# Matching a Charged, Helical Surface: A Minibinder for Aspartate Racemase

The target was a bacterial aspartate racemase, an enzyme that interconverts the two mirror-image forms of aspartate. The binder was a minibinder of 76 residues. Every structure described here is a model, and every effect on binding is an estimate drawn from such models; none has been tested in the laboratory.

Target sequence: MKTIGLVGGVSWESSAEYYRLINQEVKAKLGVEHSAELLMYSLNFHPIIQLEHEERWDDIAALLTNVVQKIEQAGADFFLIASNTLHKVATVVQNNVGIPLVHIADATAEKIVESGVSSVGLLGTRFVMEQDFYKERFASYGISVIVPSSESMNYVHQVIYKELCLGKIHETSRQKLLSIIDNLQEAGATAIVLGNTELPLLIRPQDTIVKLFNTMLIHVQKAVTMALEVTSS

Starting binder sequence: MKTLEEYREEFEAIVENFNETGDLEEFIALEWDFYDEFFEDYPDVEDEEVRELLLEVRAQSLEVRRKYRELKEAAQ

The predicted pose of the binder on its target:
Amino acid sequence: MKTIGLVGGVSWESSAEYYRLINQEVKAKLGVEHSAELLMYSLNFHPIIQLEHEERWDDIAALLTNVVQKIEQAGADFFLIASNTLHKVATVVQNNVGIPLVHIADATAEKIVESGVSSVGLLGTRFVMEQDFYKERFASYGISVIVPSSESMNYVHQVIYKELCLGKIHETSRQKLLSIIDNLQEAGATAIVLGNTELPLLIRPQDTIVKLFNTMLIHVQKAVTMALEVTSS
Amino acid sequence: MKTLEEYREEFEAIVENFNETGDLEEFIALEWDFYDEFFEDYPDVEDEEVRELLLEVRAQSLEVRRKYRELKEAAQ
């Protein structure tokens, strides 16, 4: 079993969910008593949020590189970043460390292709929906990405930070997000990518007939598959 | 405070405005205003009559979008 490196604490709630899902997937594949070999560096989220708001992406990349170097030195064979938004700096981090990243967008794109889907609506923070890192990765797999209007992007972003990250689930927000999903379908999306770890709390499979791609779950499943993969190294 | 029947009638009027105008953007704006007002008056979504009304509203909203797609295709 390979050792999984996990850059966490961004947020700690999503990192706890990654830990739970990784171990549940290992147990499901290998049986009771089996668990993952895992090294987690849990960051203090507050300084990261400040750097994000200031759009200091070079400083974030340098910080994450240092963290991954510690995880590598401790014996991780590959690493995950438990944050959709922080994948914005993934290429810079990858270029400065000796272990491979399991990129959440690549793992998700592989699943989308396997499902026969080629056009998706993307929901997430404004950093996820507006920036090129998801769109470019998906385009390289032949997947077109549709995002909401600027007004709707702002709404989704505010719901994530002002409600979902605080543990608040409002029915008004669910109905408005379902309206946004309907608009993405009208624009040509045949499935929706939930590009934020809190969005599945608000938009559940029973709320819509539209196919949903849960990026966190897909990311975990890919990581466990890689950890259990037999190699000669 | 509006009753559930008053809200049902209000949403039916929003749908009829779409039927007359074909304006999906206006429909969405009115739909969002409806939800803001409705959940202020009826926050308990586990109430069976509230749930039933929301299912009706959701079905009408999807039908509006289906009609819009048909109008758009017919104009091509």
């Amino acid at each position: 079993m390979k050792t999984i490196g996990l850059v966490g604490g961004v947020s700690w709630e999503s990192s706890a969910e990654y830990y739970r899902l990784i171990n549940q997937e290992v147990k499901a594949k290998l049986g009771v008593e089996h668990s993952a070999e895992l090294l987690m560096y849990s960051l203090n989220f507050h300084p990261i949020i400040q750097l994000e708001h200031e759009e200091r992406w070079d400083d974030i990349a340098a910080l994450l590189t240092n963290v991954v170097q510690k995880i590598e030195q401790a014996g991780a064979d590959f690493f995950l970043i438990a944050s959709n938004t922080l994948h914005k700096v993934a290429t810079v981090v990858q270029n400065n460390v000796g272990i491979p990243l399991v990129h959440i967008a690549d793992a998700t794109a592989e699943k989308i292709v396997e499902s026969g889907v080629s056009s998706v609506g993307l929901l997430g923070t404004r950093f996820v929906m507006e920036q090129d890192f998801y769109k470019e990765r998906f385009a390289s797999y032949g997947i077109s990405v549709i995002v909401p209007s600027s007004e709707s992007m702002n709404y989704v972003h505010q719901v994530i930070y002002k409600e979902l990250c605080l543990g608040k689930i409002h029915e008004t927000s669910r109905q408005k997000l379902l309206s946004i999903i309907d608009n993405l379908q009208e624009a040509g999306a045949t499935a929706i990518v939930l590009g934020n770890t809190e969005l599945p709390l608000l938009i559940r499979p029973q709320d819509t007939i539209v196919k949903l791609f849960n990026t966190m779950l897909i990311h975990v499943q890919k990581a466990v598959t890689m950890a259990l993969e037999v190699t000669s190294s | 405070m509006k009753t559930l029947e008053e809200y049902r009638e209000e949403f039916e009027a929003i749908v009829e405005n779409f039927n007359e105008t074909g304006d999906l953007e206006e429909f969405i704006a009115l739909e969002w205003d409806f939800y803001d007002e409705f959940f202020e008056d009826y926050p308990d979504v586990e109430d069976e009559e509230v749930r039933e009304l929301l299912l009706e509203v959701r079905a009408q909203s999807l039908e509006v979008r289906r009609k819009y797609r048909e109008l758009k295709e017919a104009a091509q």

The site posed a mixed chemical problem. Its helical surface carried acids (E171, D182, E186), a base (K176), polar side chains (T172, Q175, S179, N183) and a few more greasy groups (Y155, L178, I180). A binder had to pair charges, satisfy polar groups and cover the nonpolar patch, all at once. The starting design did this mainly with two helices, helix 2 and helix 3, and a loop residue between them. Each step below tested a replacement against the parent, meaning the best design so far.

## Step 1: R58N

R58, on helix 3 of the binder, was replaced by asparagine. The R58N variant was predicted to lose a great deal of affinity for the target. In the parent, R58 packed against the target's L178 and formed a salt bridge with D182. With N58, the model no longer settled on a reliable placement at the site. A likely reason is that asparagine is short and uncharged, so it could not replace the ion pair with D182. The parent stayed as it was.

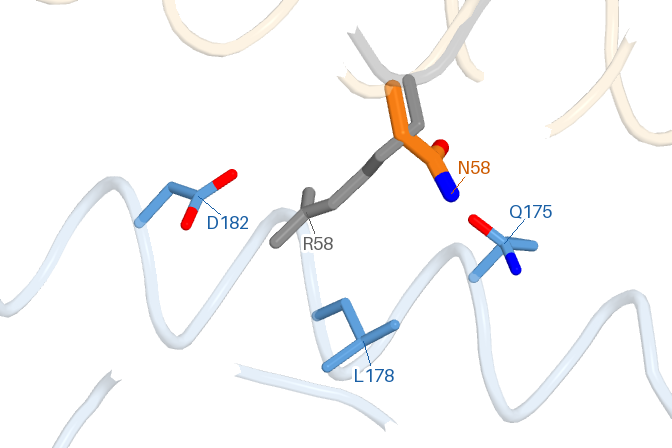
R58N in close-up, with the old side chain gray, the new one orange and the target's Q175, L178 and D182 blue. Dashes in these pictures mark polar contacts in a single prediction; some don't hold up in repeat predictions, and the text doesn't count them.

## Step 2: V45F

V45, in the binder's loop, was replaced by phenylalanine. The predicted verdict on binding was worsened, though not drastically. V45 had packed against the target's E171, and F45 did the same, so the listed contacts do not explain the loss. Perhaps the larger ring was simply harder to accommodate beside an acidic side chain. V45 was kept.

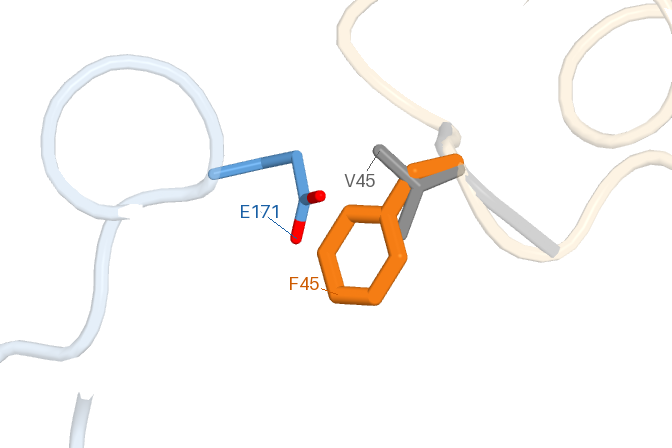
V45F in close-up, beside the target's E171.

## Step 3: F39W

F39, on helix 2 of the binder, was replaced by tryptophan. In the model, F39W left the binder's hold on the target far looser than the parent's. F39 had packed across the target's E171, T172 and Q175; for W39 no dependable arrangement emerged. Both side chains are aromatic, so the extra size of tryptophan is the likelier culprit. The parent went forward with F39 intact.

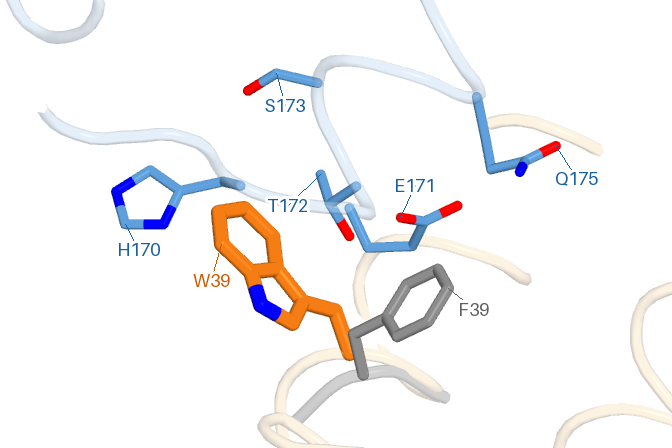
F39W in close-up, laid onto the parent's pose, near the target's E171, T172 and Q175.

## Step 4: R65H

R65, on helix 3 of the binder, was replaced by histidine. As a result of R65H, affinity toward the target was predicted to be lost, by a clear but not extreme margin. R65 had hydrogen-bonded to the target's S179 and N183 while packing on D182. H65 kept only the packing on D182. The loss of both hydrogen bonds plausibly accounts for the result, since histidine is shorter than arginine. R65 was retained.

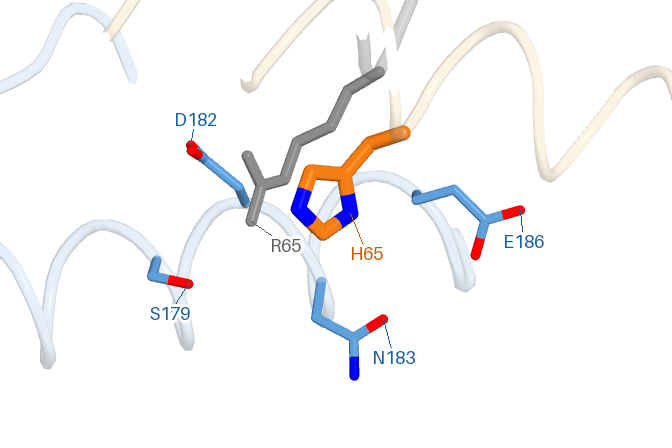
R65H in close-up, with the target's S179, D182, N183 and E186.

## Step 5: R58W

R58 was replaced again, this time by tryptophan. The call on R58W was much worse predicted binding than the parent's. The parent's arginine combined packing on the target's L178 with a salt bridge to D182, whereas W58 gave no trustworthy placement. Tryptophan offers plenty of nonpolar surface but no positive charge, which suggests that bulk alone could not stand in for the ion pair. The parent was unchanged.

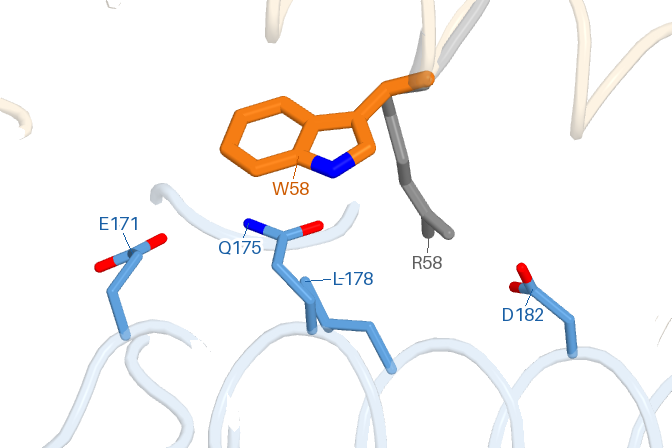
R58W in close-up, laid onto the parent's pose, near the target's E171, Q175, L178 and D182.

## Step 6: Y35K

Y35, on helix 2 of the binder, was replaced by lysine. For Y35K, predicted binding to the target was far lower. Y35 had packed against the target's Q175, and K35 left the model without a clear binding arrangement. Lysine swaps an aromatic ring for a flexible, charged chain, which was probably a poor substitute for that packing. Y35 stayed in the parent.

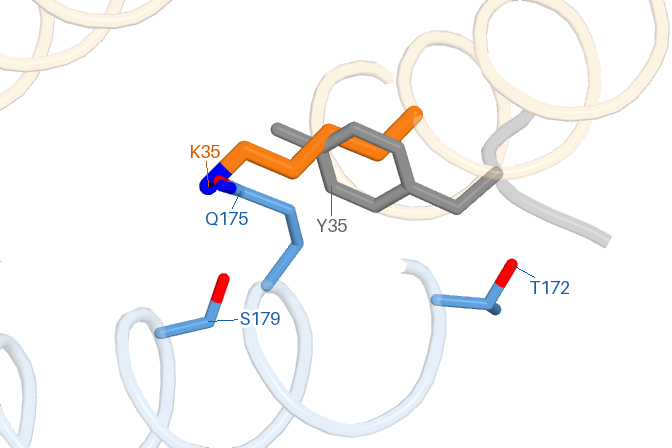
Y35K in close-up, with the target's T172, Q175 and S179.

## Step 7: E31Y

E31, on helix 2 of the binder, was replaced by tyrosine. The E31Y variant was predicted to lose much of the parent's affinity for the target. E31 had made a hydrogen bond to the target's S179; with Y31, the interface could not be placed with any certainty. Tyrosine can also hydrogen-bond, so polarity alone is not the whole story. Its bulky ring may have suited this spot less well than the smaller acid. E31 was kept.

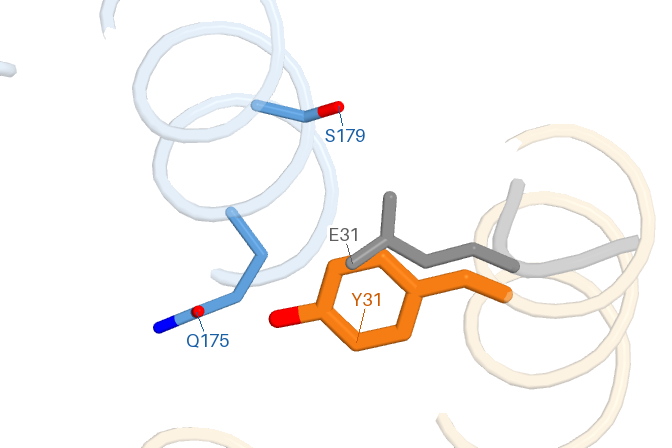
E31Y in close-up, with the target's Q175 and S179.

## Step 8: R58Q

R58 was next replaced by glutamine. The predicted binding verdict was again strongly worsened. The salt bridge to the target's D182 and the packing on L178 gave way to an interface that the model could not define. Glutamine is polar and longer than asparagine but still neutral. The simplest inference is that a positive charge was needed opposite D182, a reading that also fits the asparagine and tryptophan variants. R58 remained.

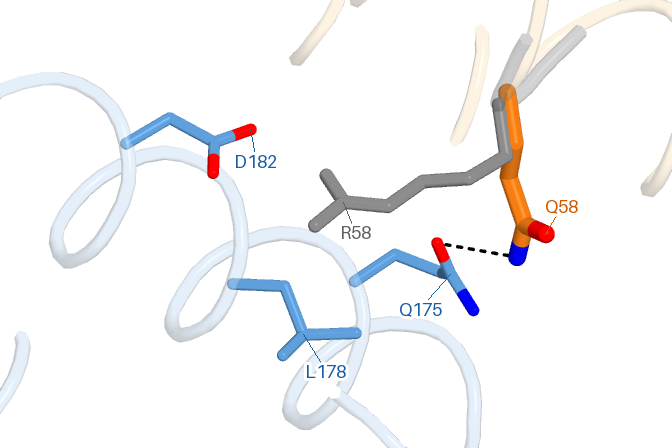
R58Q in close-up, with the target's Q175, L178 and D182.

## Step 9: D36Q

D36, on helix 2 of the binder, was replaced by glutamine. D36Q left the predicted hold on the target much looser than the parent's. D36 had formed a salt bridge with the target's K176, and Q36 yielded no well-defined pose. Glutamine is polar but carries no negative charge, so loss of the attraction to K176 is a reasonable explanation. The parent kept D36.

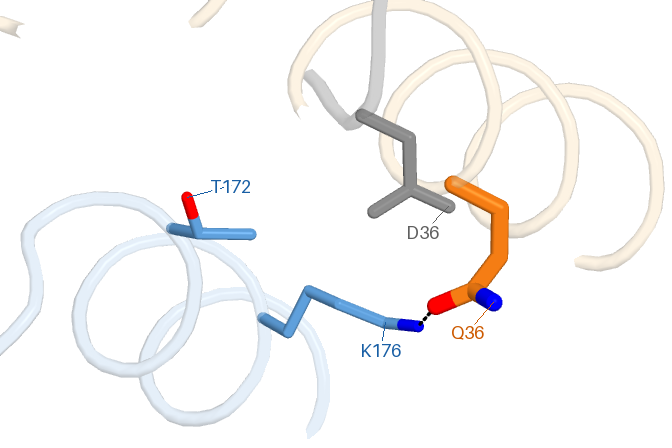
D36Q in close-up, with the target's T172 and K176.

## Step 10: W32Y

W32, on helix 2 of the binder, was replaced by tyrosine. As a result of W32Y, a large share of the affinity toward the target was predicted to be lost. W32 had packed on the target's Y155, K176 and I180 and hydrogen-bonded to S179. Y32 left the binding arrangement unresolved. Tyrosine is still aromatic, but its hydroxyl brings polarity into a largely nonpolar contact, which may have been unwelcome. W32 was retained.

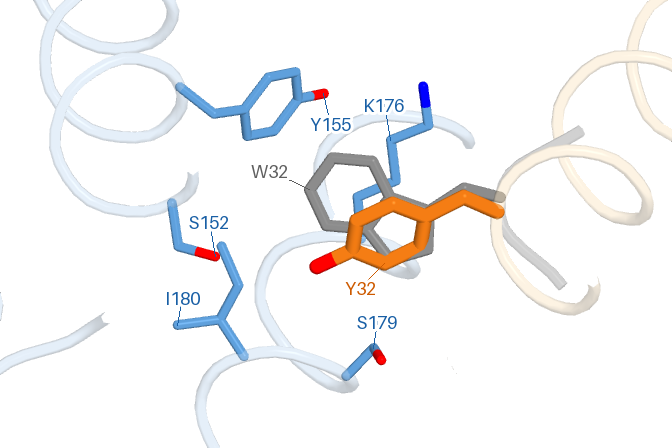
W32Y in close-up, with the target's S152, Y155, K176, S179 and I180.

## Step 11: W32L

W32 was then replaced by leucine. The call on W32L was far worse predicted binding. Leucine is nonpolar, yet the model found no firm placement for it where tryptophan had covered the target's Y155, K176 and I180. Leucine lacks an aromatic ring, and its smaller, nonaromatic surface probably covered this patch less well. The parent still carried W32.

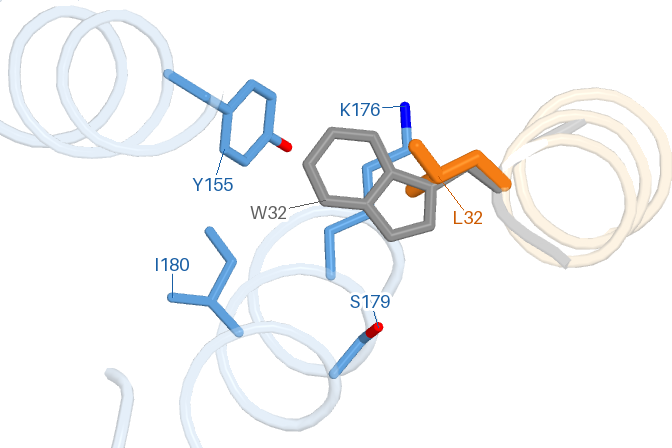
W32L in close-up, laid onto the parent's pose, near the target's Y155, K176, S179 and I180.

## Step 12: K72Q

K72, on helix 3 of the binder, was replaced by glutamine. For K72Q, predicted binding to the target was steady. K72 had formed a salt bridge with the target's E186, while Q72 made no lasting contact with the target. Neutral glutamine could not keep the ion pair, but losing it cost little in the prediction, which suggests that the bridge contributed only modestly. With no gain to carry forward, the parent kept K72.

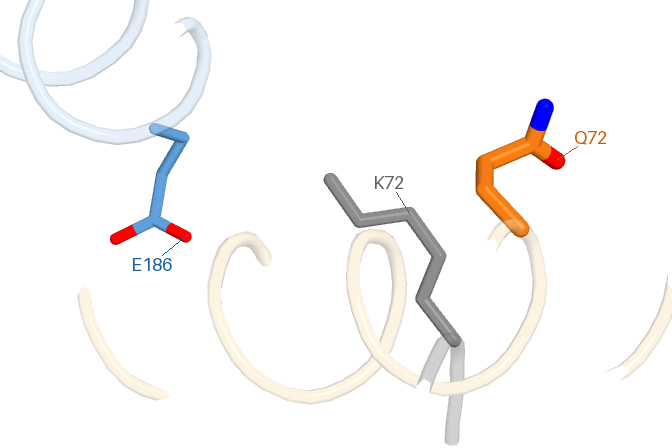
K72Q in close-up, beside the target's E186.

## Step 13: K72R

K72 was also replaced by arginine. The K72R variant was predicted to keep the affinity of the parent. R72 preserved the salt bridge with the target's E186, as expected when one positively charged side chain takes the place of another. The similar contact fits the similar result. The parent again went forward unaltered.

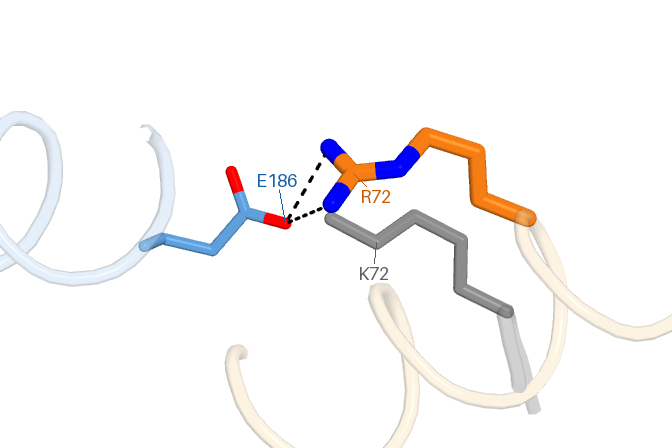
K72R in close-up, beside the target's E186.

## Step 14: I28T

I28, on helix 2 of the binder, was replaced by threonine. The predicted verdict on binding was improved, and I28T became part of the new parent. I28 had made only marginal contact with the target's S179 and N183. T28 formed a hydrogen bond to N183. The likely benefit was one of polarity: threonine could engage a polar neighbor that isoleucine could not.

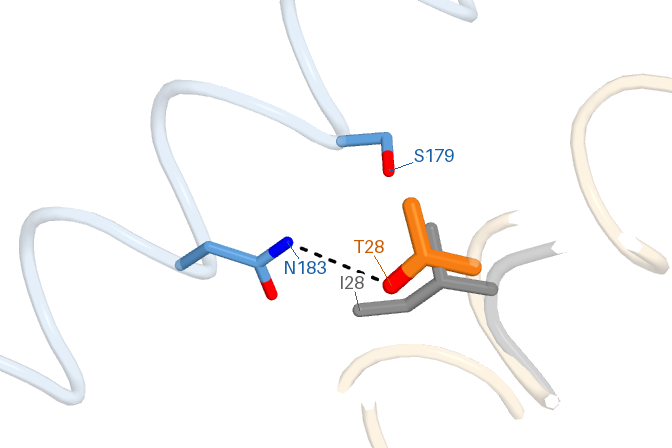
I28T in close-up, with the target's S179 and N183.

## Step 15: W32F

In the parent carrying T28, W32 was replaced by phenylalanine. W32F left the predicted hold on the target tighter than that parent's, and it was carried forward. F32 still packed on the target's Y155, K176 and I180, but W32's hydrogen bond to S179 disappeared, as did the one from the binder's R65 to S179. The gain therefore came despite lost polar contacts. A compact, purely nonpolar ring may simply have suited the patch better.

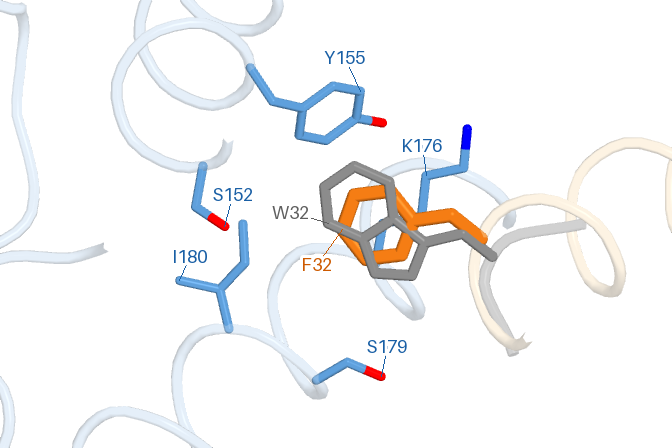
W32F in close-up, with the target's S152, Y155, K176, S179 and I180.

## Step 16: L53F

L53, on helix 3 of the binder, was replaced by phenylalanine. As a result of L53F, predicted affinity toward the target was neither gained nor lost. Neither L53 nor F53 made a steady contact with the target, so an unchanged result is unsurprising. The parent kept L53.

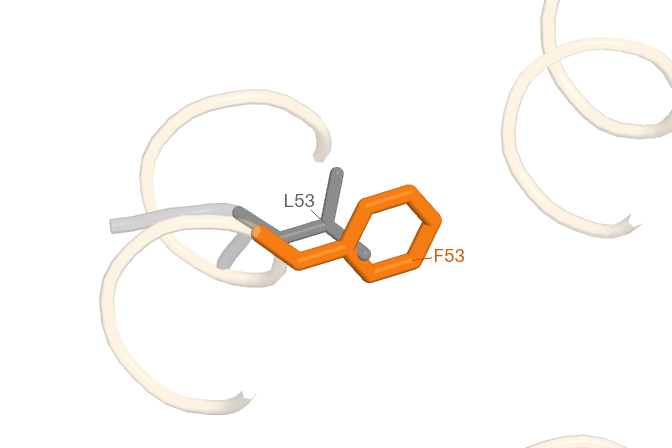
L53F in close-up, with no target residue near enough to be drawn.

## The resulting design

The best design was the starting binder with I28T + W32F, and its binding was predicted to be far better than the start's.

Final binder sequence: MKTLEEYREEFEAIVENFNETGDLEEFTALEFDFYDEFFEDYPDVEDEEVRELLLEVRAQSLEVRRKYRELKEAAQ

Its modelled interface was well defined. R65 still hydrogen-bonded to the target's N183 and packed on D182. Around E186, L24 and Y68 packed, while R69 and K72 formed salt bridges. The contacts of L24 and R69 were not listed for the start, and neither replacement can be singled out as their cause.

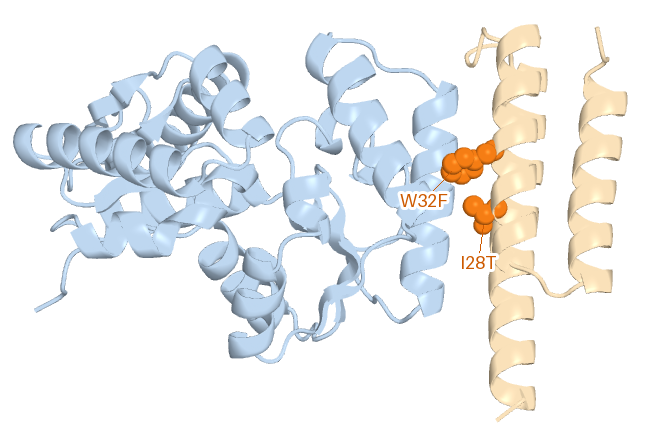
The whole final complex, with the target pale blue, the binder pale orange and the side chains changed from the start shown as orange spheres.

## What this target wants from a binder

The predictions favor charge pairing at the center of the site. Position 58 calls for arginine facing D182, as three uncharged replacements of different sizes all failed there. Position 36 favors an acid facing K176, though only glutamine was tried against it. Position 65 favors arginine, which reaches polar N183 as well as D182; its bond to S179 seems dispensable, since the best design lacks it.

At position 32, the predictions favor a nonpolar aromatic side chain over Y155, K176 and I180. Phenylalanine did best, tryptophan was workable, and tyrosine and leucine were poor, although phenylalanine alone was tested alongside T28. Positions 35 and 39 favor their original tyrosine and phenylalanine, and valine is preferred to phenylalanine at 45. Position 28 rewards a small polar group near N183, and position 31 favors glutamate near S179.

Position 72 is tolerant, and position 53 appears to lie outside the interface. The changes to avoid are those that neutralize R58 or D36, enlarge F39 or V45, or put lysine at 35.